# Swapping residues in a minibinder for a DUF3783 protein

The target is a DUF3783 domain-containing protein from Deferribacter.

Target sequence: MRTTKILVCGMGEIEFGALCKMCEKEKFDEPVIVFEGHKDLLVKDLLKFQPDVENKKATKERMILFNDMPQQEIIRFIETYKKYGFPKPLFCVVTEHNVEWSIEYLLSHLVKEREEVERYHRMRQKR

Starting binder sequence: QKYPVTYLAEFKSKSGFYVTIYLTKKGGVWVIFSDDDDDDDDDDDWYLYYDRASPETIKELISL

Computed backbone of the complex, before any changes:
């Protein structure tokens, strides 16, 4: 049984359909959408199976998780995603550590750390 | 004010975009992609996260 390589949070179904078309045309694995109703589930479980949920709203934060993908393919995805004009997400690589986290915990962690890194990057880049 | 972030590397990729790599105190590795290094327009920056990237992974990132 093959595990999912691309999990997507924070997209509505129409936008996700456009992403699926990008992935097909550009020869990426088919992405799998994660809904608000999945937020308490672990990354490792969602990589194997997405149970039916009533709450199919997009999560507040946009996140794209890469699992078991070569770094060249991750970079190609990011470049292609930007070229197609999709809104900026948080990109994240699944590891042996964060695979054990819930989607909700992972999103919270990324938002917090991104804020710290963004501030430092801006200070370092000075106008 | 002190920041919990360490600069690791900055370079131009083979494709021509700029890459900046930071390490956080908790072991997070952030990769920032930018189209232009002489402009501080942060709307162009894109963020990729690795949780405790291995030294081998960091070497691969630097080879972009």
């Amino acid at each position: 049984m093959r595990t999912t390589k691309i999990l997507v949070c924070g997209m509505g179904e129409i936008e996700f359909g456009a992403l699926c078309k990008m992935c097909e045309k550009e020869k990426f694995d088919e992405p799998v959408i994660v809904f608000e109703g999945h937020k308490d589930l672990l990354v490792k479980d969602l990589l194997k199976f997405q149970p039916d949920v009533e709450n199919k709203k997009a999560t507040k934060e946009r996140m794209i998780l890469f699992n078991d993908m070569p770094q060249q393919e991750i970079i190609r995805f990011i470049e292609t995603y930007k070229k197609y004009g999709f809104p900026k997400p948080l990109f994240c690589v699944v590891t042996e550590h964060n695979v054990e986290w819930s989607i909700e915990y992972l999103l919270s962690h990324l938002v917090k750390e991104r804020e710290e890194v963004e501030r430092y990057h801006r200070m370092r880049q000075k106008r | 004010q002190k920041y919990p972030v360490t600069y690791l590397a900055e370079f131009k990729s083979k494709s021509g975009f700029y890459v900046t790599i930071y390490l956080t105190k908790k072991g997070g590795v952030w990769v920032i992609f930018s189209d232009d290094d002489d402009d501080d327009d942060d709307d162009d920056d894109w963020y990729l996260y690795y949780d405790r990237a291995s030294p081998e992974t960091i070497k691969e990132l630097i080879s972009l």

All structures and binding effects here are computed, not measured.

## Y22Q and T24A

Could Y22Q and T24A tighten the binder's hold on the target?

Result: No, they are predicted to reduce binding.

On the binder's second strand, Tyr22 lies against target Val117, Tyr120, His121 and Arg124, hydrogen-bonding to His121, while Thr24 bonds to target Glu113. Glutamine and alanine only graze this helix, probably leaving too much uncovered.

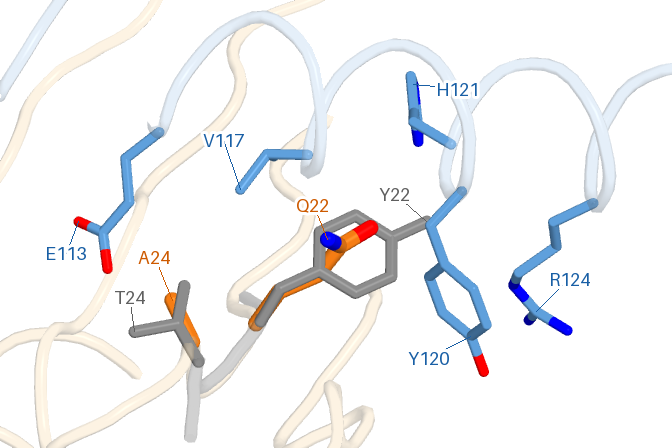
Y22Q and T24A, with old side chains gray, new ones orange, and target Glu113, Val117, Tyr120, His121 and Arg124 blue. Throughout, dashed lines are the polar contacts of just the one model drawn; the text counts only contacts that most of the models share.

## D40P and D45R

What's the binding verdict on D40P and D45R?

Result: Favorable, with stronger predicted binding.

In the binder's acidic loop, Pro40 settles against target Arg122, Gln125 and Lys126, whereas Asp40 makes little contact. Arg45 trades a hydrogen bond to target His121 for a salt bridge with Glu118, despite lying near positive Arg122. Either swap could explain the gain, and this mutant becomes the incumbent.

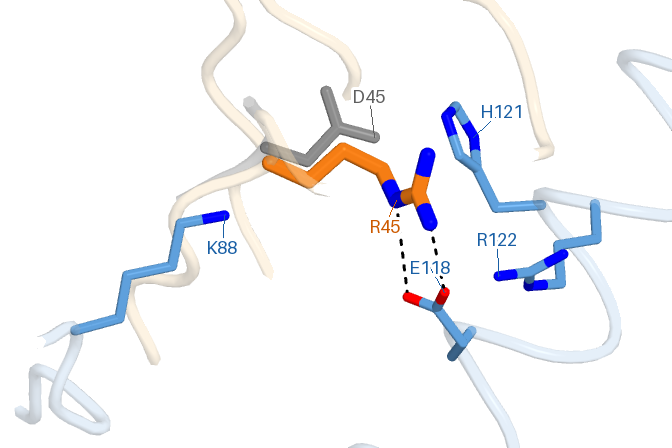
D45R beside target Lys88, Glu118, His121 and Arg122.

## F33G and W46M

After F33G and W46M, does the binder attach better than before?

Result: No, it is expected to attach less well.

Gly33, on the third strand, loses phenylalanine's contact with target Ile75. On the fourth, Met46 reaches target Ile78 but gives up tryptophan's contacts with Tyr81 and Pro89. Losing either aromatic side chain may leave hydrophobic surface exposed.

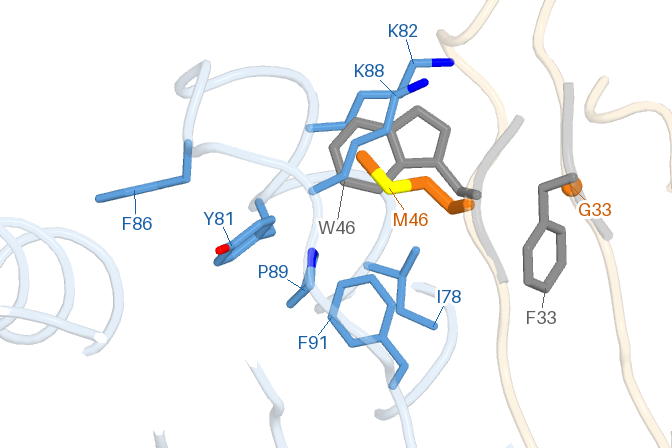
W46M and F33G with target Ile78, Tyr81, Lys82, Pro89 and Phe91.

## D41W and Y47D

Do D41W and Y47D leave affinity intact?

Result: No, predicted affinity drops.

The binder's loop gains contacts through Trp41 with target Val117, Glu118 and His121. On the fourth strand, Asp47 forms a salt bridge with target Arg114 but loses tyrosine's backbone hydrogen bond to Phe91. Weakened pairing between the binder and target strands may outweigh the additions.

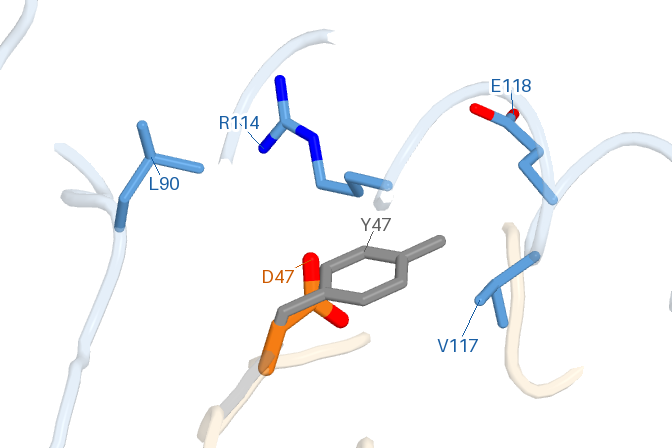
Y47D among target Leu90, Arg114, Val117 and Glu118.

## Y47F and D51L

Do you estimate that Y47F and D51L strengthen, weaken or preserve binding?

Result: They preserve it, by this prediction.

Binder Phe47 keeps the backbone bond to target Phe91 and the contact with Arg114, suggesting that tyrosine's hydroxyl is dispensable. Loop residue Leu51 adds contacts with target Thr95, His97 and Trp101, but hydrogen bonds disappear elsewhere. The incumbent stays.

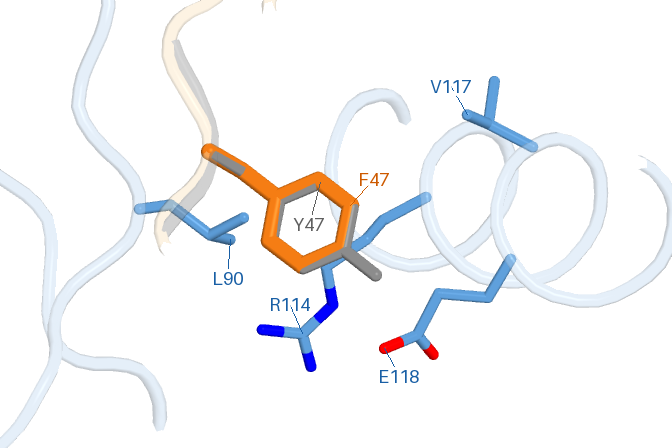
Y47F beside target Leu90, Arg114, Val117 and Glu118.

## W30V and D51P

Could W30V and D51P boost binding?

Result: No, predicted binding falls sharply.

On the binder's third strand, Trp30 spans target Leu90, Leu110, Glu113, Arg114 and Val117; valine retains only Val117. Pro51 keeps aspartate's contact with target Asn98 and adds Cys92, Trp101 and His109, but its rigid ring may strain the loop. This mutant alone cannot separate the effects.

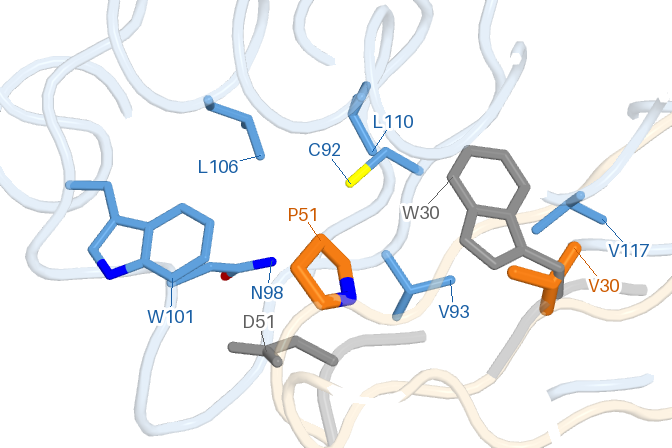
D51P and W30V with target Cys92, Asn98, Trp101, Leu110 and Val117.

## W30V and W46K

What's the verdict on W30V with W46K?

Result: Indifferent, with no real change predicted.

Binder Val30 again retains only target Val117. Lys46 loses tryptophan's contacts with target Tyr81 and Phe91, among others, and lies against Ile78 and like-charged Lys82. The contacts do not explain this tolerance, which points toward D51P as the previous mutant's likelier problem. Neither swap is kept.

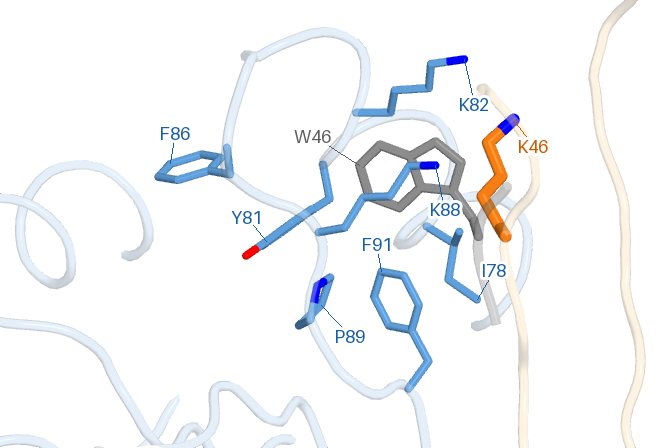
W46K among target Ile78, Tyr81, Lys82, Lys88 and Phe91.

## W30I and Y49M

Can you say whether the binder attaches better after W30I and Y49M?

Result: Yes, it is predicted to attach better.

Binder Ile30 keeps only target Glu113 and Val117. On the fourth strand, Met49 loses tyrosine's hydrogen bond to target His109 but preserves backbone bonds to Phe91 and Val93 and touches Leu110, Glu113 and Arg114. Flexible methionine may fill space that tryptophan vacates. Both swaps join the incumbent.

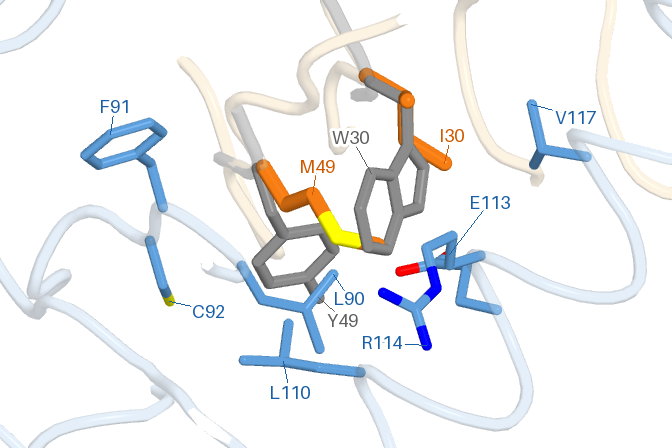
Y49M and W30I with target Phe91, Leu110, Glu113, Arg114 and Val117.

## P4G and G28N

Does affinity stay intact with P4G and G28N?

Result: No, computed affinity drops steeply.

In the binder's opening loop, Pro4 rests against target Glu116 and Tyr120. Glycine largely lets go, and neighboring Tyr3 loses target Tyr120 and Met123, suggesting a looser loop. Third-strand Asn28 brushes target His109 and Glu113, whereas Gly28 has no lasting contact. Either swap could contribute.

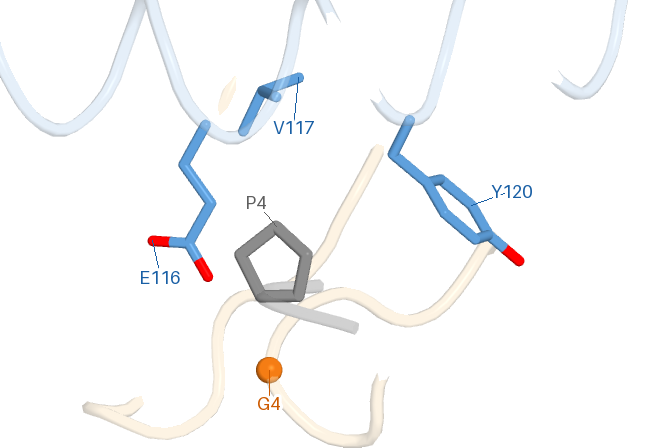
P4G beside target Glu116, Val117 and Tyr120.

## G28N and D37P

What is your best estimate for G28N with D37P: stronger, weaker or preserved binding?

Result: Much weaker, by this prediction.

Binder Asn28 again skims target His109 and Glu113, while previously unengaged loop position 37 gains a backbone bond to target Gln125. Two large losses now share G28N, so the backbone there may need glycine's freedom, although the swap is not isolated.

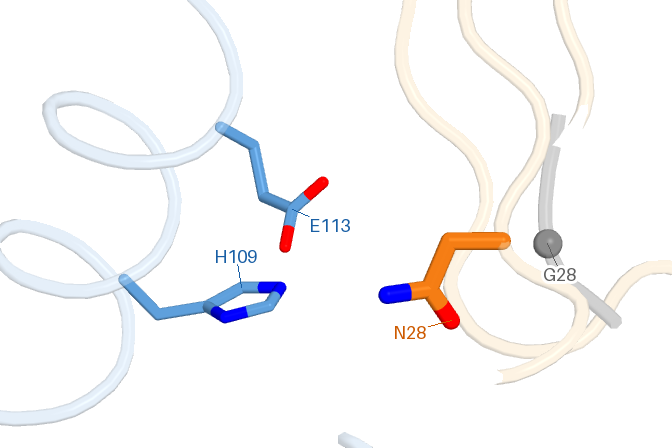
G28N near target His109 and Glu113.

## P4G and R52G

Could P4G and R52G strengthen binding?

Result: No, they are expected to reduce it.

Gly4 again releases the binder's opening loop from target Tyr120, and Gly52, in another loop, gives up most of arginine's contact with target His97. Both remove packing and probably add flexibility. The loss is milder than when P4G accompanies G28N.

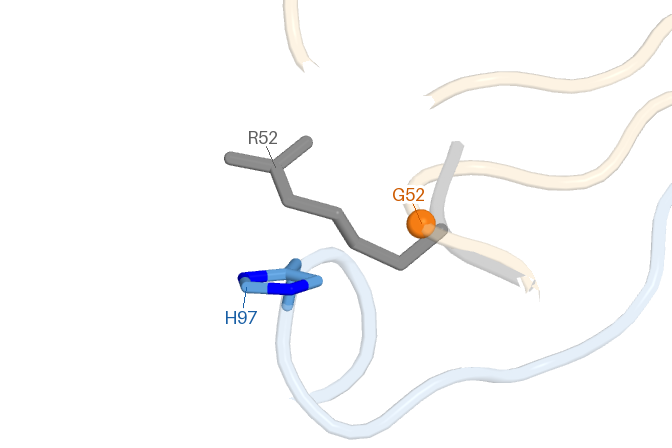
R52G beside target His97.

## R52G and L61A

What's the binding verdict on R52G and L61A?

Result: Unfavorable, with far weaker predicted binding.

Binder Gly52 again scarcely reaches target His97, and Ala61, on the binder's helix, loses most of leucine's contact with target Gln71. The backbone bond from binder Tyr47 to target Phe91 also disappears. Leucine may help support the fold, though its share of the loss is uncertain.

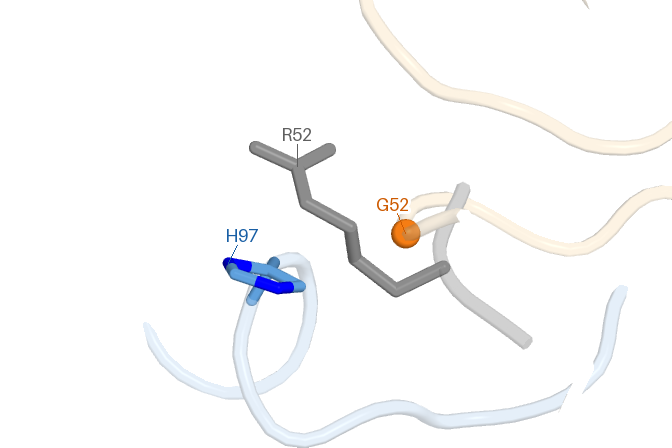
R52G with target His97 in this mutant.

## I21L and D42P

After I21L and D42P, does the binder attach better?

Result: No, modelled binding is about as before.

Second-strand position 21 has no lasting target contact with either side chain. In the loop, Asp42 only brushes target Arg122, while Pro42 gains a backbone bond to Lys88. Binder Pro40 loses its bond to target Arg122, perhaps offsetting this. The incumbent stays.

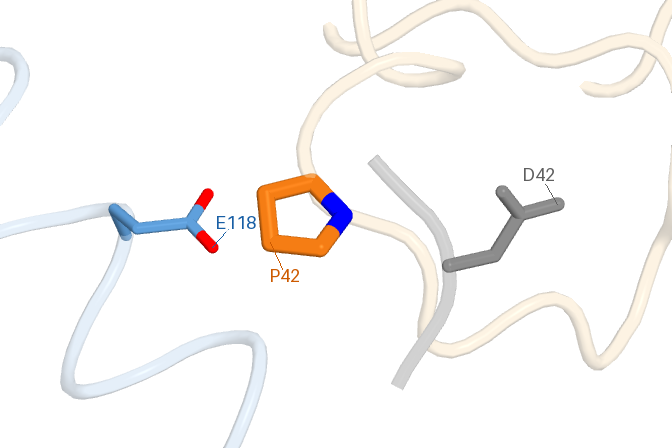
D42P near target Glu118, with the old binder laid onto the new pose.

## D44N and I62K

Do D44N and I62K leave affinity intact?

Result: Yes, predicted affinity is intact.

Loop residue Asn44 loses aspartate's salt bridge with target Lys82, suggesting that this bridge contributes little. Position 62, on the binder's helix, makes no sustained target contact either way. Neither swap is carried forward.

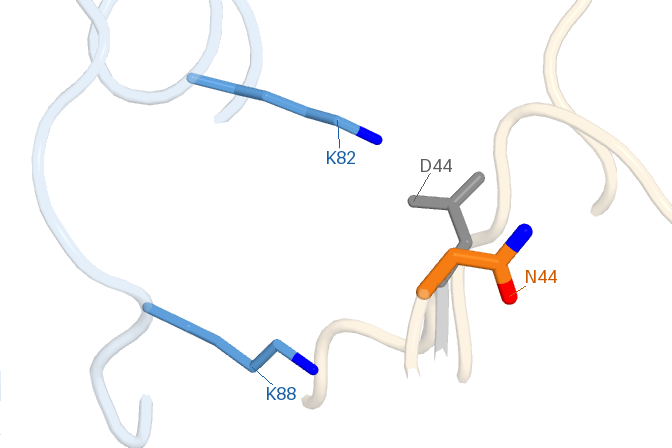
D44N beside target Lys82 and Lys88.

## Q1N and D35E

Would you expect Q1N and D35E to strengthen, weaken or preserve binding?

Result: They preserve it, by this prediction.

The binder's first residue remains unengaged. In the acidic loop, Glu35 keeps aspartate's salt bridge with target Lys82, so either length of acid seems to serve. The incumbent is unchanged.

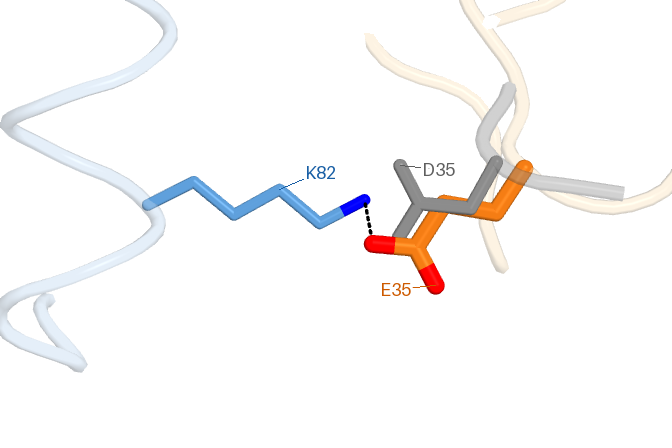
D35E beside target Lys82.

## I30R and M49W

Could I30R and M49W boost binding?

Result: No, they are predicted to reduce it.

Binder Arg30 adds a salt bridge with target Glu113, and Trp49 adds contact with target Cys92, both keeping their old partners. Elsewhere, binder Pro4, Asp43 and Tyr47 lose interactions, so the extra bulk may shift the fit.

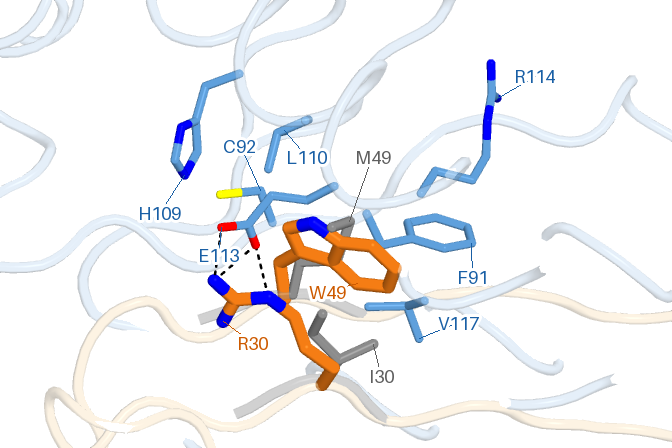
M49W and I30R with target Cys92, Leu110, Glu113, Arg114 and Val117.

## What this target wants

The best design carries W30I, D40P, D45R and Y49M. Its predicted binding is far better than the starting binder's, and its interface is modelled with confidence.

Final sequence: QKYPVTYLAEFKSKSGFYVTIYLTKKGGVIVIFSDDDDDPDDDDRWYLMYDRASPETIKELISL

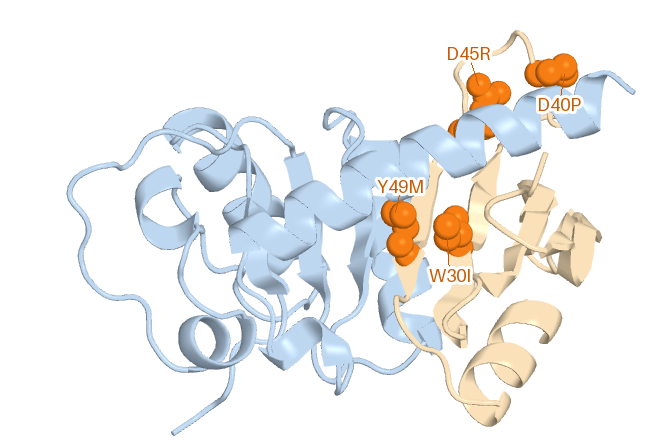
The final complex, with the target pale blue, the binder pale orange and changed side chains as orange spheres.

The predictions favor a binder strand whose backbone pairs with target Phe91 and Val93, with an aromatic ring at 47 and methionine at 49, alongside isoleucine at 30. Along the target helix from Glu113 to Lys126, they favor binder Pro4, aromatic Tyr22, and Pro40 together with positively charged Arg45. They also favor keeping binder Gly28, hydrophobic Phe33 and Leu61, and the long side chain of Arg52.

Because the swaps come in pairs, these individual preferences are inferences. The predictions argue against proline at 51, aspartate at 47, enlarging 30 and 49 together, and trimming contact residues to glycine or alanine.